# Mutating a minibinder against a PqqD family peptide chaperone

The target is the HPr-rel-A system PqqD family peptide chaperone from Azonexus sp., or possibly one domain of it.

Target sequence: MRVNERFLIHRWADGCAVFDQDSGNTHALDVASCAGFDAIRNNESASAAIEGAIRRQWPEKEGEAVAALVQSCLERLEACGLIQAGTAN

Starting minibinder: MEELEKKLKRAIKRIEKVTGYKIELEYKDDGNGFDLFEVRVYTKKGPFPRRFSFYESVVDFSEERIIETILIFLNQ

Modelled complex:
């Protein structure tokens, strides 16, 4: 018995690819964006997960720069339809 | 973006050679979003291509990673 899943995901050390069965599109994502997407799927904070991924990659990066990158990742995820304001697609 | 485009073109050529599928590459800048390359692979499973979006943030993907991305989901 197969469970219908909207997203099929494949992960590597340097990113992931997400297939959206509703649109038929595949999105190639960087590590931080992947962390944010995973968090949303687990009902966790996307911004915290993205920040953690950025800080692991660049532990000395300034806080304002980290915040800007977190926002950019969130906007990218929203633009490609992988996160929504709490609604299903 | 030129380096990502070069890698995409090489990856596409290799995939076309192996599969025989027609593959299109389009740079998209919609003015409202993010720069990306869309790869469209026309298989024989229907009238619409399989679409792959490579955003600027993945500029560091290797040619091999790009090929993997496409082939893994092309066989779905």
């Amino acid at each position: 018995m197969r469970v219908n899943e909207r997203f099929l995901i494949h992960r590597w050390a340097d990113g992931c690819a997400v297939f959206d069965q509703d649109s038929g599109n595949t999105h190639a994502l960087d590590v931080a964006s992947c962390a944010g997407f995973d968090a949303i799927r687990n009902n966790e904070s996307a911004s915290a997960a993205i920040e953690g991924a950025i800080r692991r990659q660049w532990p000395e990066k300034e806080g304002e720069a980290v915040a800007a990158l977190v926002q950019s990742c969130l906007e990218r995820l929203e633009a490609c339809g992988l996160i929504q304001a709490g609604t299903a697609n | 973006m030129e380096e990502l485009e070069k890698k995409l073109k090489r990856a596409i050529k290799r995939i076309e050679k192996v599969t025989g599928y027609k593959i299109e590459l389009e740079y998209k800048d919609d003015g409202n979003g993010f720069d990306l390359f869309e790869v469209r692979v026309y298989t024989k499973k229907g009238p619409f291509p399989r679409r792959f979006s490579f955003y600027e943030s993945v500029v560091d993907f290797s040619e091999e990673r790009i090929i993997e991305t496409i082939l893994i989901f092309l066989n779905q």

Every structure and binding outcome here comes from prediction, and none has been measured.

Trial 1. The binder mutations are p.Arg51Gln and p.Thr69Arg. Arg51, on the third strand, rests against target Asn25 and forms a backbone hydrogen bond with target Thr26; Thr69, on the second helix, just grazes target Trp12 and Ala17. How does this pair look for binding? Result: Very poor; predicted binding deteriorates sharply from the starting design, which remains the running best. The variant has no reliable docked position. A long, charged arginine may not fit where threonine sat, though either mutation could be responsible.

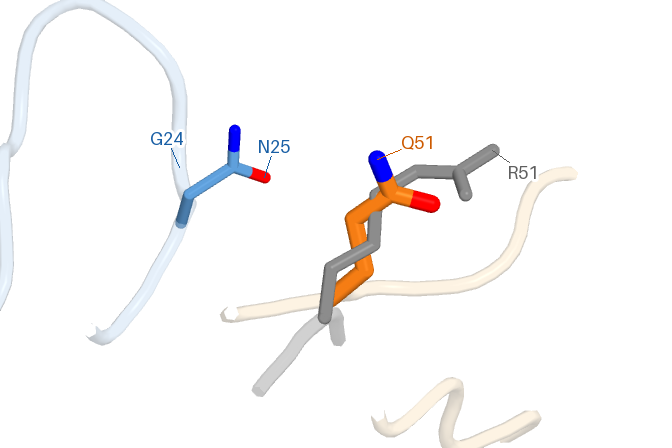
Binder p.Arg51Gln near target Gly24 and Asn25, with the variant laid onto the earlier design's pose, the old side chain gray, the new one orange and target residues blue. These views use one predicted model apiece and draw its polar contacts as dashes; only those that persist from model to model count as bonds in the text.

Trial 2. Next come p.Arg51Tyr and p.Arg65Gln. Arg51 lies against target Asn25, while Arg65, on the second helix, leans on target Trp12 and forms a salt bridge with target Asp14. A quick check: gain, loss, or wash? Result: A predicted loss. Tyr51 keeps the arginine's contacts, and Gln65 still touches Trp12 but offers Asp14 only a neutral hydrogen bond. Binder Phe61 also trades Asp14 for Trp12. Giving up the charge pair is a plausible cost.

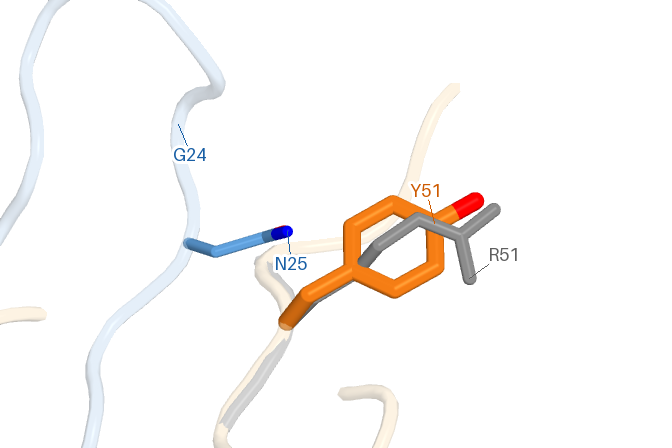
Binder p.Arg51Tyr with target Gly24 and Asn25.

Trial 3. The mutations p.Arg51Ile and p.Phe52Met alter neighbors on the binder's third strand, whose side chains touch target Asn25 and Thr26, respectively. Does this variant at least match the running best? Result: No, it is predicted to fall short. Ile51 keeps the backbone bond to Thr26 but no longer reaches Asn25, and Met52 still meets Thr26. Binder Phe73 loses target Leu8. Thinner packing may explain the decline, although the two mutations cannot be separated.

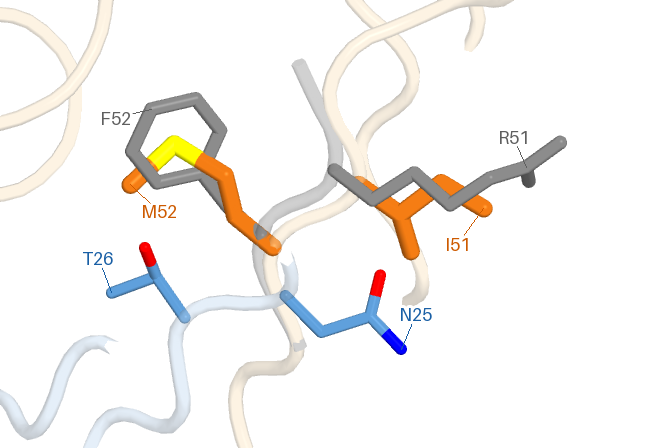
Binder p.Arg51Ile and p.Phe52Met with target Asn25 and Thr26.

Trial 4. Here p.Phe54Lys is paired with p.Phe73Leu. On the binder's third strand, Phe54 covers target Ala28; on its second helix, Phe73 spreads across target Leu8, His10, Ala17, Phe19 and Thr26. Is there any binding penalty? Result: Yes, a large predicted penalty. No convincing complex emerges. Lysine brings charge to a nonpolar contact, and leucine offers less surface than an aromatic ring, so both could weaken the hydrophobic packing.

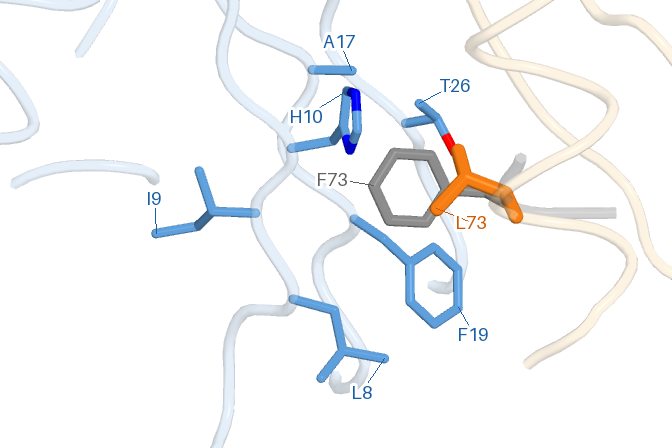
Binder p.Phe73Leu with target Leu8, Ile9, His10, Ala17, Phe19 and Thr26.

Trial 5. This trial combines p.Ser57Asp with p.Arg65Gln. Binder Ser57, in a loop, hydrogen-bonds to target Asp30, and Arg65 touches target Trp12 and pairs with Asp14. What is the outlook for binding? Result: Poor; computed binding deteriorates. Asp57 gains a salt bridge to target Arg76 but sits near the like charge of Asp30. Gln65 hydrogen-bonds to Asp14 and loses Trp12. Repulsion and the missing Asp14 salt bridge probably outweigh the new pairing.

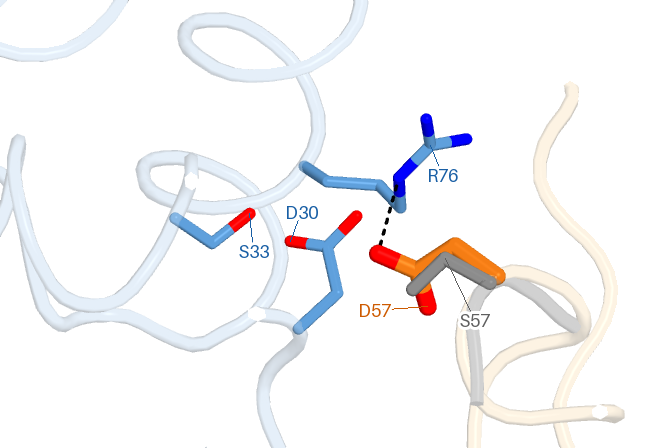
Binder p.Ser57Asp with target Asp30, Ser33 and Arg76.

Trial 6. The mutations are p.Phe61Asn and p.Ile72Arg. Binder Phe61, in a loop, lies over target Asp14 and Gly15, while Ile72, on the second helix, touches target His10. Is that a gain, a loss, or a wash? Result: A loss in predicted binding. Arg72 adds a hydrogen bond to His10, but Asn61 has no lasting contact, and binder Val58 slips off target Ala28 and Leu29. A small polar side chain seems a poor substitute for a ring lying against glycine's exposed backbone.

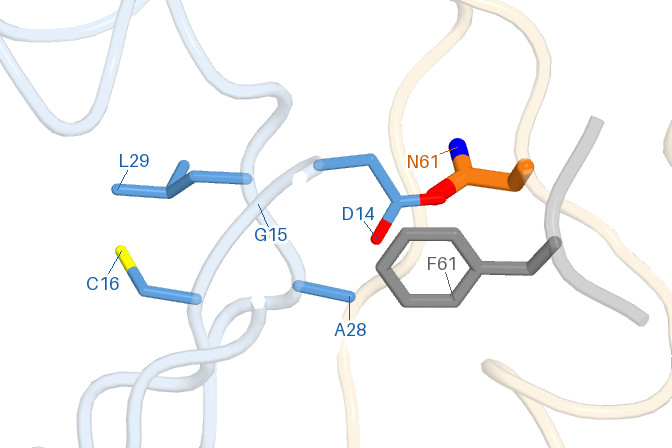
Binder p.Phe61Asn with target Asp14, Gly15, Cys16, Ala28 and Leu29.

Trial 7. Now consider p.Arg51Glu and p.Glu68Tyr. Arg51 contacts target Asn25 and Thr26, and Glu68, on the binder's second helix, both touches and hydrogen-bonds to target Trp12. Is the variant at least as good as the running best? Result: No, it falls far short in the prediction. Its placement on the target is uncertain, leaving no contacts to interpret. Charge reversal at 51 or a bulky ring beside Trp12 could be the cause.

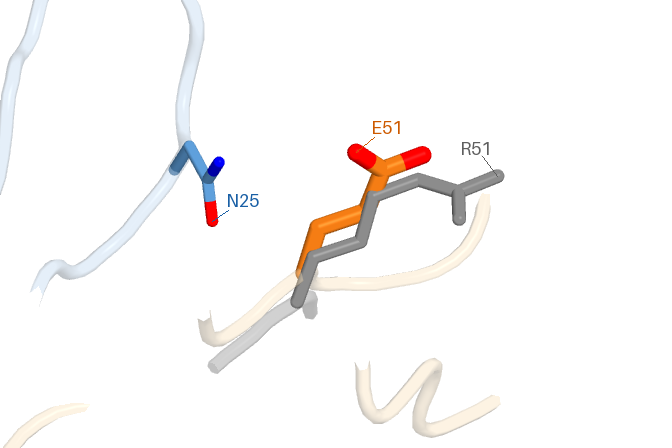
Binder p.Arg51Glu with target Asn25.

Trial 8. The pair p.Phe52Gln and p.Phe61Asn replaces the binder rings that touch target Thr26 and the target's Asp14–Gly15 turn, respectively. Does binding pay a penalty? Result: Yes, a heavy one is predicted. The binder finds no dependable pose. Both variants carrying Asn61 have lost ground, which casts suspicion on it, though flexible Gln52 may also support the strand poorly.

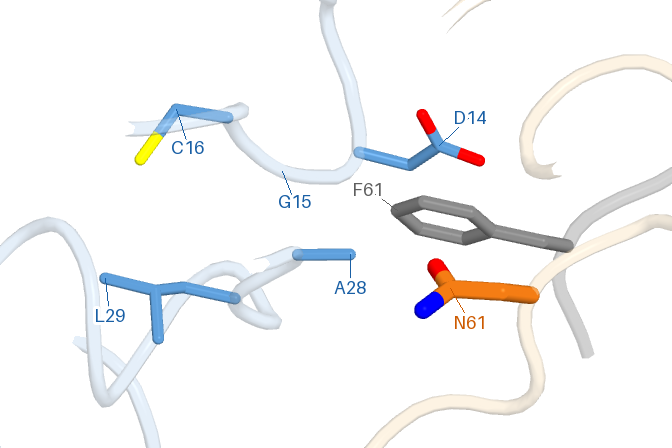
Binder p.Phe61Asn with target Asp14, Gly15, Cys16, Ala28 and Leu29.

Trial 9. Both p.Thr69Val and p.Ile72Thr fall on the binder's second helix. Thr69 brushes target Trp12 and Ala17, and Ile72 meets target His10. How does binding look? Result: Unremarkable, with predicted binding about unchanged, so neither mutation is kept. Val69 settles more firmly against Trp12 and Ala17, and Thr72 retains His10. Both preserve a compact side chain that branches near the backbone, which may be why they are tolerated.

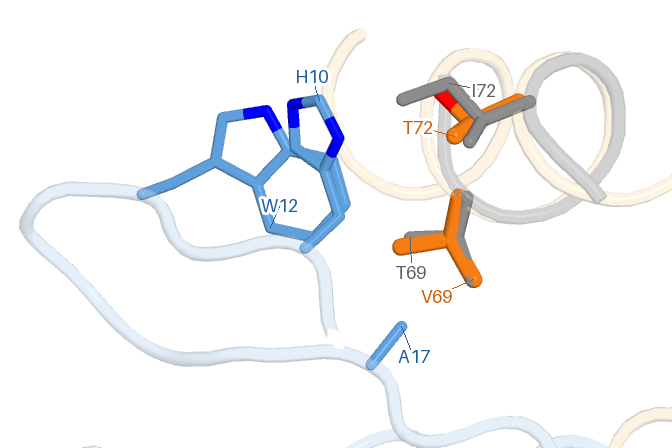
Binder p.Thr69Val and p.Ile72Thr with target His10, Trp12 and Ala17.

Trial 10. This variant carries p.Arg65Ile and p.Thr69Tyr. Arg65 touches target Trp12 and bridges to Asp14, while Thr69 sits lightly against Trp12 and Ala17. Gain, loss, or wash? Result: A large predicted loss. No trustworthy binding arrangement appears. Isoleucine cannot form the salt bridge, and tyrosine may crowd a site that accepts valine, echoing the variant with Arg69.

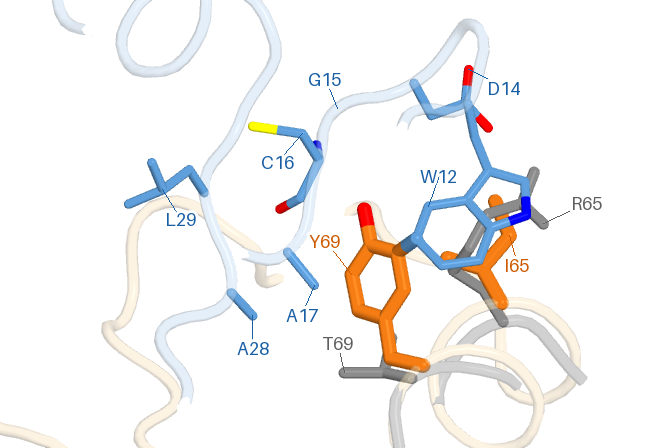
Binder p.Thr69Tyr and p.Arg65Ile with target Trp12, Asp14, Gly15, Cys16, Ala17, Ala28 and Leu29.

Trial 11. Here p.Phe34Trp joins p.Thr69Val. Binder Phe34 reaches from a loop to Glu75 and Arg76 on a target helix, and Thr69 skims target Trp12 and Ala17. Does the variant hold its own against the running best? Result: Yes, it roughly matches it in predicted binding, but does not replace it. Trp34 extends to target Ser72, and Val69 again fits against Trp12 and Ala17. The extra contact brings no evident benefit.

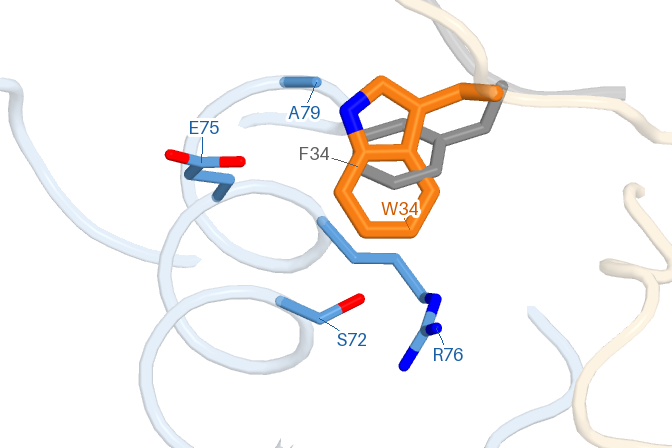
Binder p.Phe34Trp with target Ser72, Glu75, Arg76 and Ala79.

Trial 12. The mutations are p.Ser53His and p.Leu74Val. Ser53, on the binder's third strand, forms backbone hydrogen bonds with target Thr26 and Ala28; Leu74, in a loop, has no persistent target contact. Any penalty for binding? Result: None; the prediction is a bonus, and both mutations enter the running best. His53 preserves the backbone bonds and adds packing against target His27, while binder Ile72 picks up target Trp12. The added packing may help, but Val74, still without steady contact, could contribute through the binder's fold.

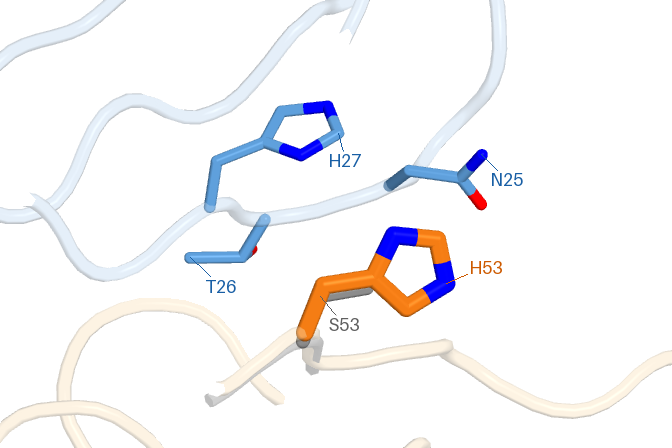
Binder p.Ser53His with target Asn25, Thr26 and His27.

Trial 13. To that design come p.Phe34Tyr and p.Arg65Pro. Phe34 rests on target Glu75 and Arg76, and Arg65 engages target Trp12 and Asp14. What are the prospects for binding? Result: Poor; modelled binding deteriorates. Tyr34 touches only target Ser72. Pro65 keeps Trp12 without the salt bridge, and hydrogen bonds vanish between binder Ser57 and target Asp30 and between binder Glu68 and Trp12. The lost charge pair is again a suspect, and proline may also distort the helix.

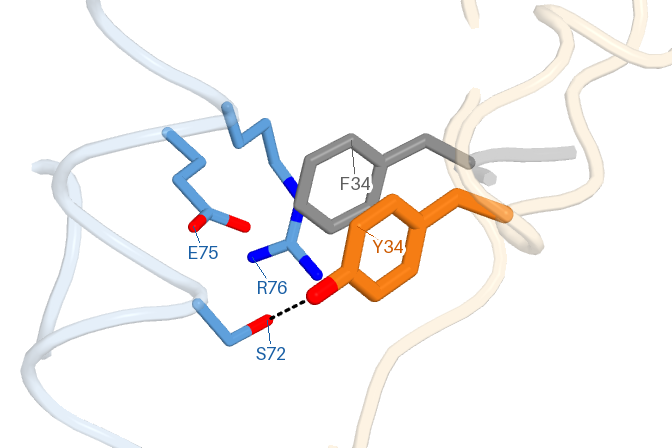
Binder p.Phe34Tyr with target Ser72, Glu75 and Arg76.

Trial 14. This trial pairs p.Phe52Thr with p.Glu68Gln. Phe52 lies against target Thr26, and Glu68 hydrogen-bonds to target Trp12. Does it come out as a gain, a loss, or a wash? Result: A predicted gain, and both mutations join the running best. Thr52 still touches Thr26, and Gln68 rests against Trp12 without the hydrogen bond. Binder Ser57 moves from target Asp30 to Arg76, Thr69 meets target Ala28, and His53 loses target His27. The contacts offer no clear explanation. Threonine may favor the strand more than methionine or glutamine does, or removing a negative charge near target Asp14 may help.

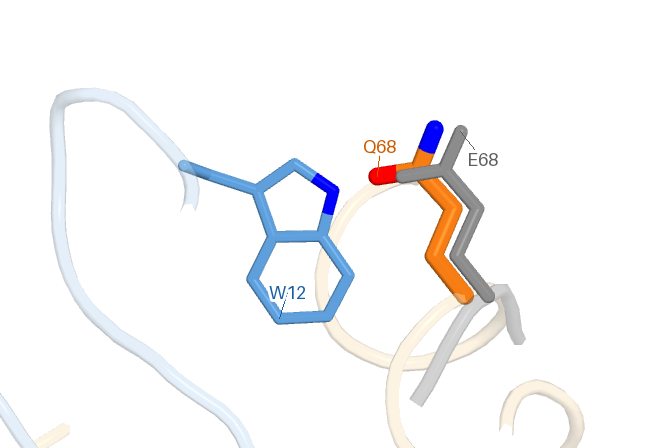
Binder p.Glu68Gln with target Trp12.

Trial 15. Next are p.Phe61Ser and p.Ile72Gln. In the running best, Phe61 covers target Gly15 and Ile72 touches target His10. Is this variant at least its equal? Result: No, it is predicted to fall far short. The binder shifts position, Ser61 makes no stable contact, and binder Val58 loses target Asp30. Gln72 still reaches His10. As with asparagine, shrinking residue 61 probably removes an anchor, although Gln72 may share the blame.

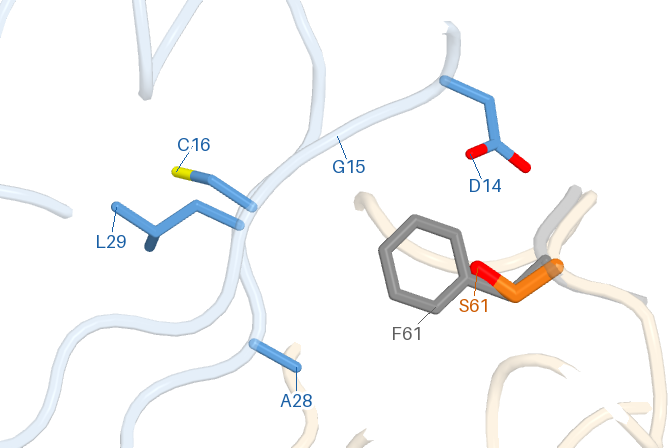
Binder p.Phe61Ser with target Asp14, Gly15, Cys16, Ala28 and Leu29.

Trial 16. The mutations are p.Thr69His and p.Gln76Met. Binder Thr69 now sits against target Ala28, and the terminal Gln76 touches target Leu8 and Phe19. Do they carry a binding penalty? Result: Yes, a severe predicted penalty. The complex cannot be placed with confidence. Histidine joins arginine and tyrosine as a larger residue at 69 in a much poorer variant, suggesting limited room. The effect of Met76 alone is unknown.

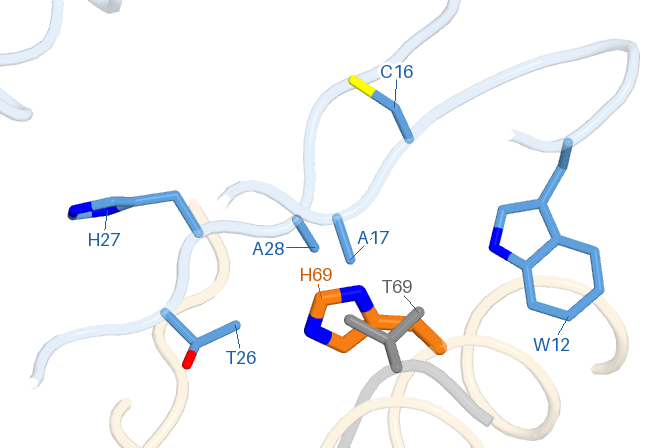
Binder p.Thr69His with target Trp12, Cys16, Ala17, Thr26, His27 and Ala28.

Trial 17. Here the pair is p.His53Asn and p.Phe73Val. His53 makes backbone bonds to target Thr26 and Ala28, and Phe73 spans target Leu8, Ile9, Ala17 and Phe19. How does this look for binding? Result: Very poor; expected binding drops steeply. Asn53 preserves the backbone bonds, but Val73 reaches only Thr26, and binder Arg50 loses Phe19. As with leucine, the smaller side chain probably leaves the hydrophobic patch underfilled.

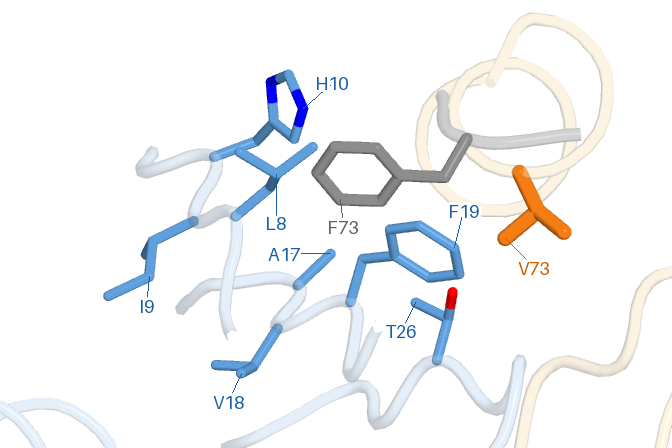
Binder p.Phe73Val with target Leu8, Ile9, His10, Ala17, Val18, Phe19 and Thr26.

The best design overall comes from trial 14 and carries p.Phe52Thr, p.Ser53His, p.Glu68Gln and p.Leu74Val. It is predicted to bind far better than the start, with a confidently modelled interface.

Final sequence: MEELEKKLKRAIKRIEKVTGYKIELEYKDDGNGFDLFEVRVYTKKGPFPRRTHFYESVVDFSEERIIQTILIFVNQ

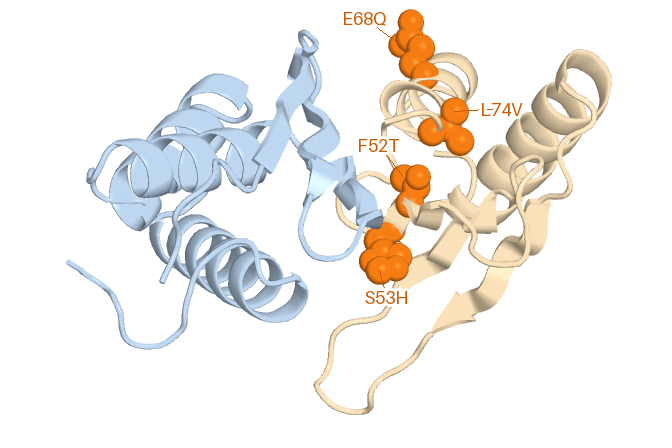
The whole final complex, with the target pale blue, the binder pale orange and side chains that differ from the start as orange spheres.

What does this target want from a binder? Because every trial changes two residues, the lessons for individual positions are inferences. The predictions favor a binder strand whose backbone, at 51 and 53, pairs with target Thr26 and Ala28. Along it they favor Arg51, Thr52 and His53, with Phe54 covering Ala28. Around that strand, they favor aromatic rings at binder 73, over target Leu8, Ile9, Ala17 and Phe19, and at binder 61, over target Gly15. Binder Arg65 supplies a positive partner for target Asp14, and neutral Gln68 suits the spot beside target Trp12.

Binder position 69 appears to need something compact, such as threonine or valine, while 72 accepts isoleucine or threonine and 34 accepts phenylalanine or tryptophan. Binder Tyr55, against target Arg76 and Cys80, and Val58, against target Ala28, Leu29 and Asp30, also support the interface but are never varied.

The predictions argue against shrinking the rings at binder 61 and 73, adding bulk at 69, replacing Arg51 or Arg65, and placing charge at 54 or an acid at 57 beside target Asp30.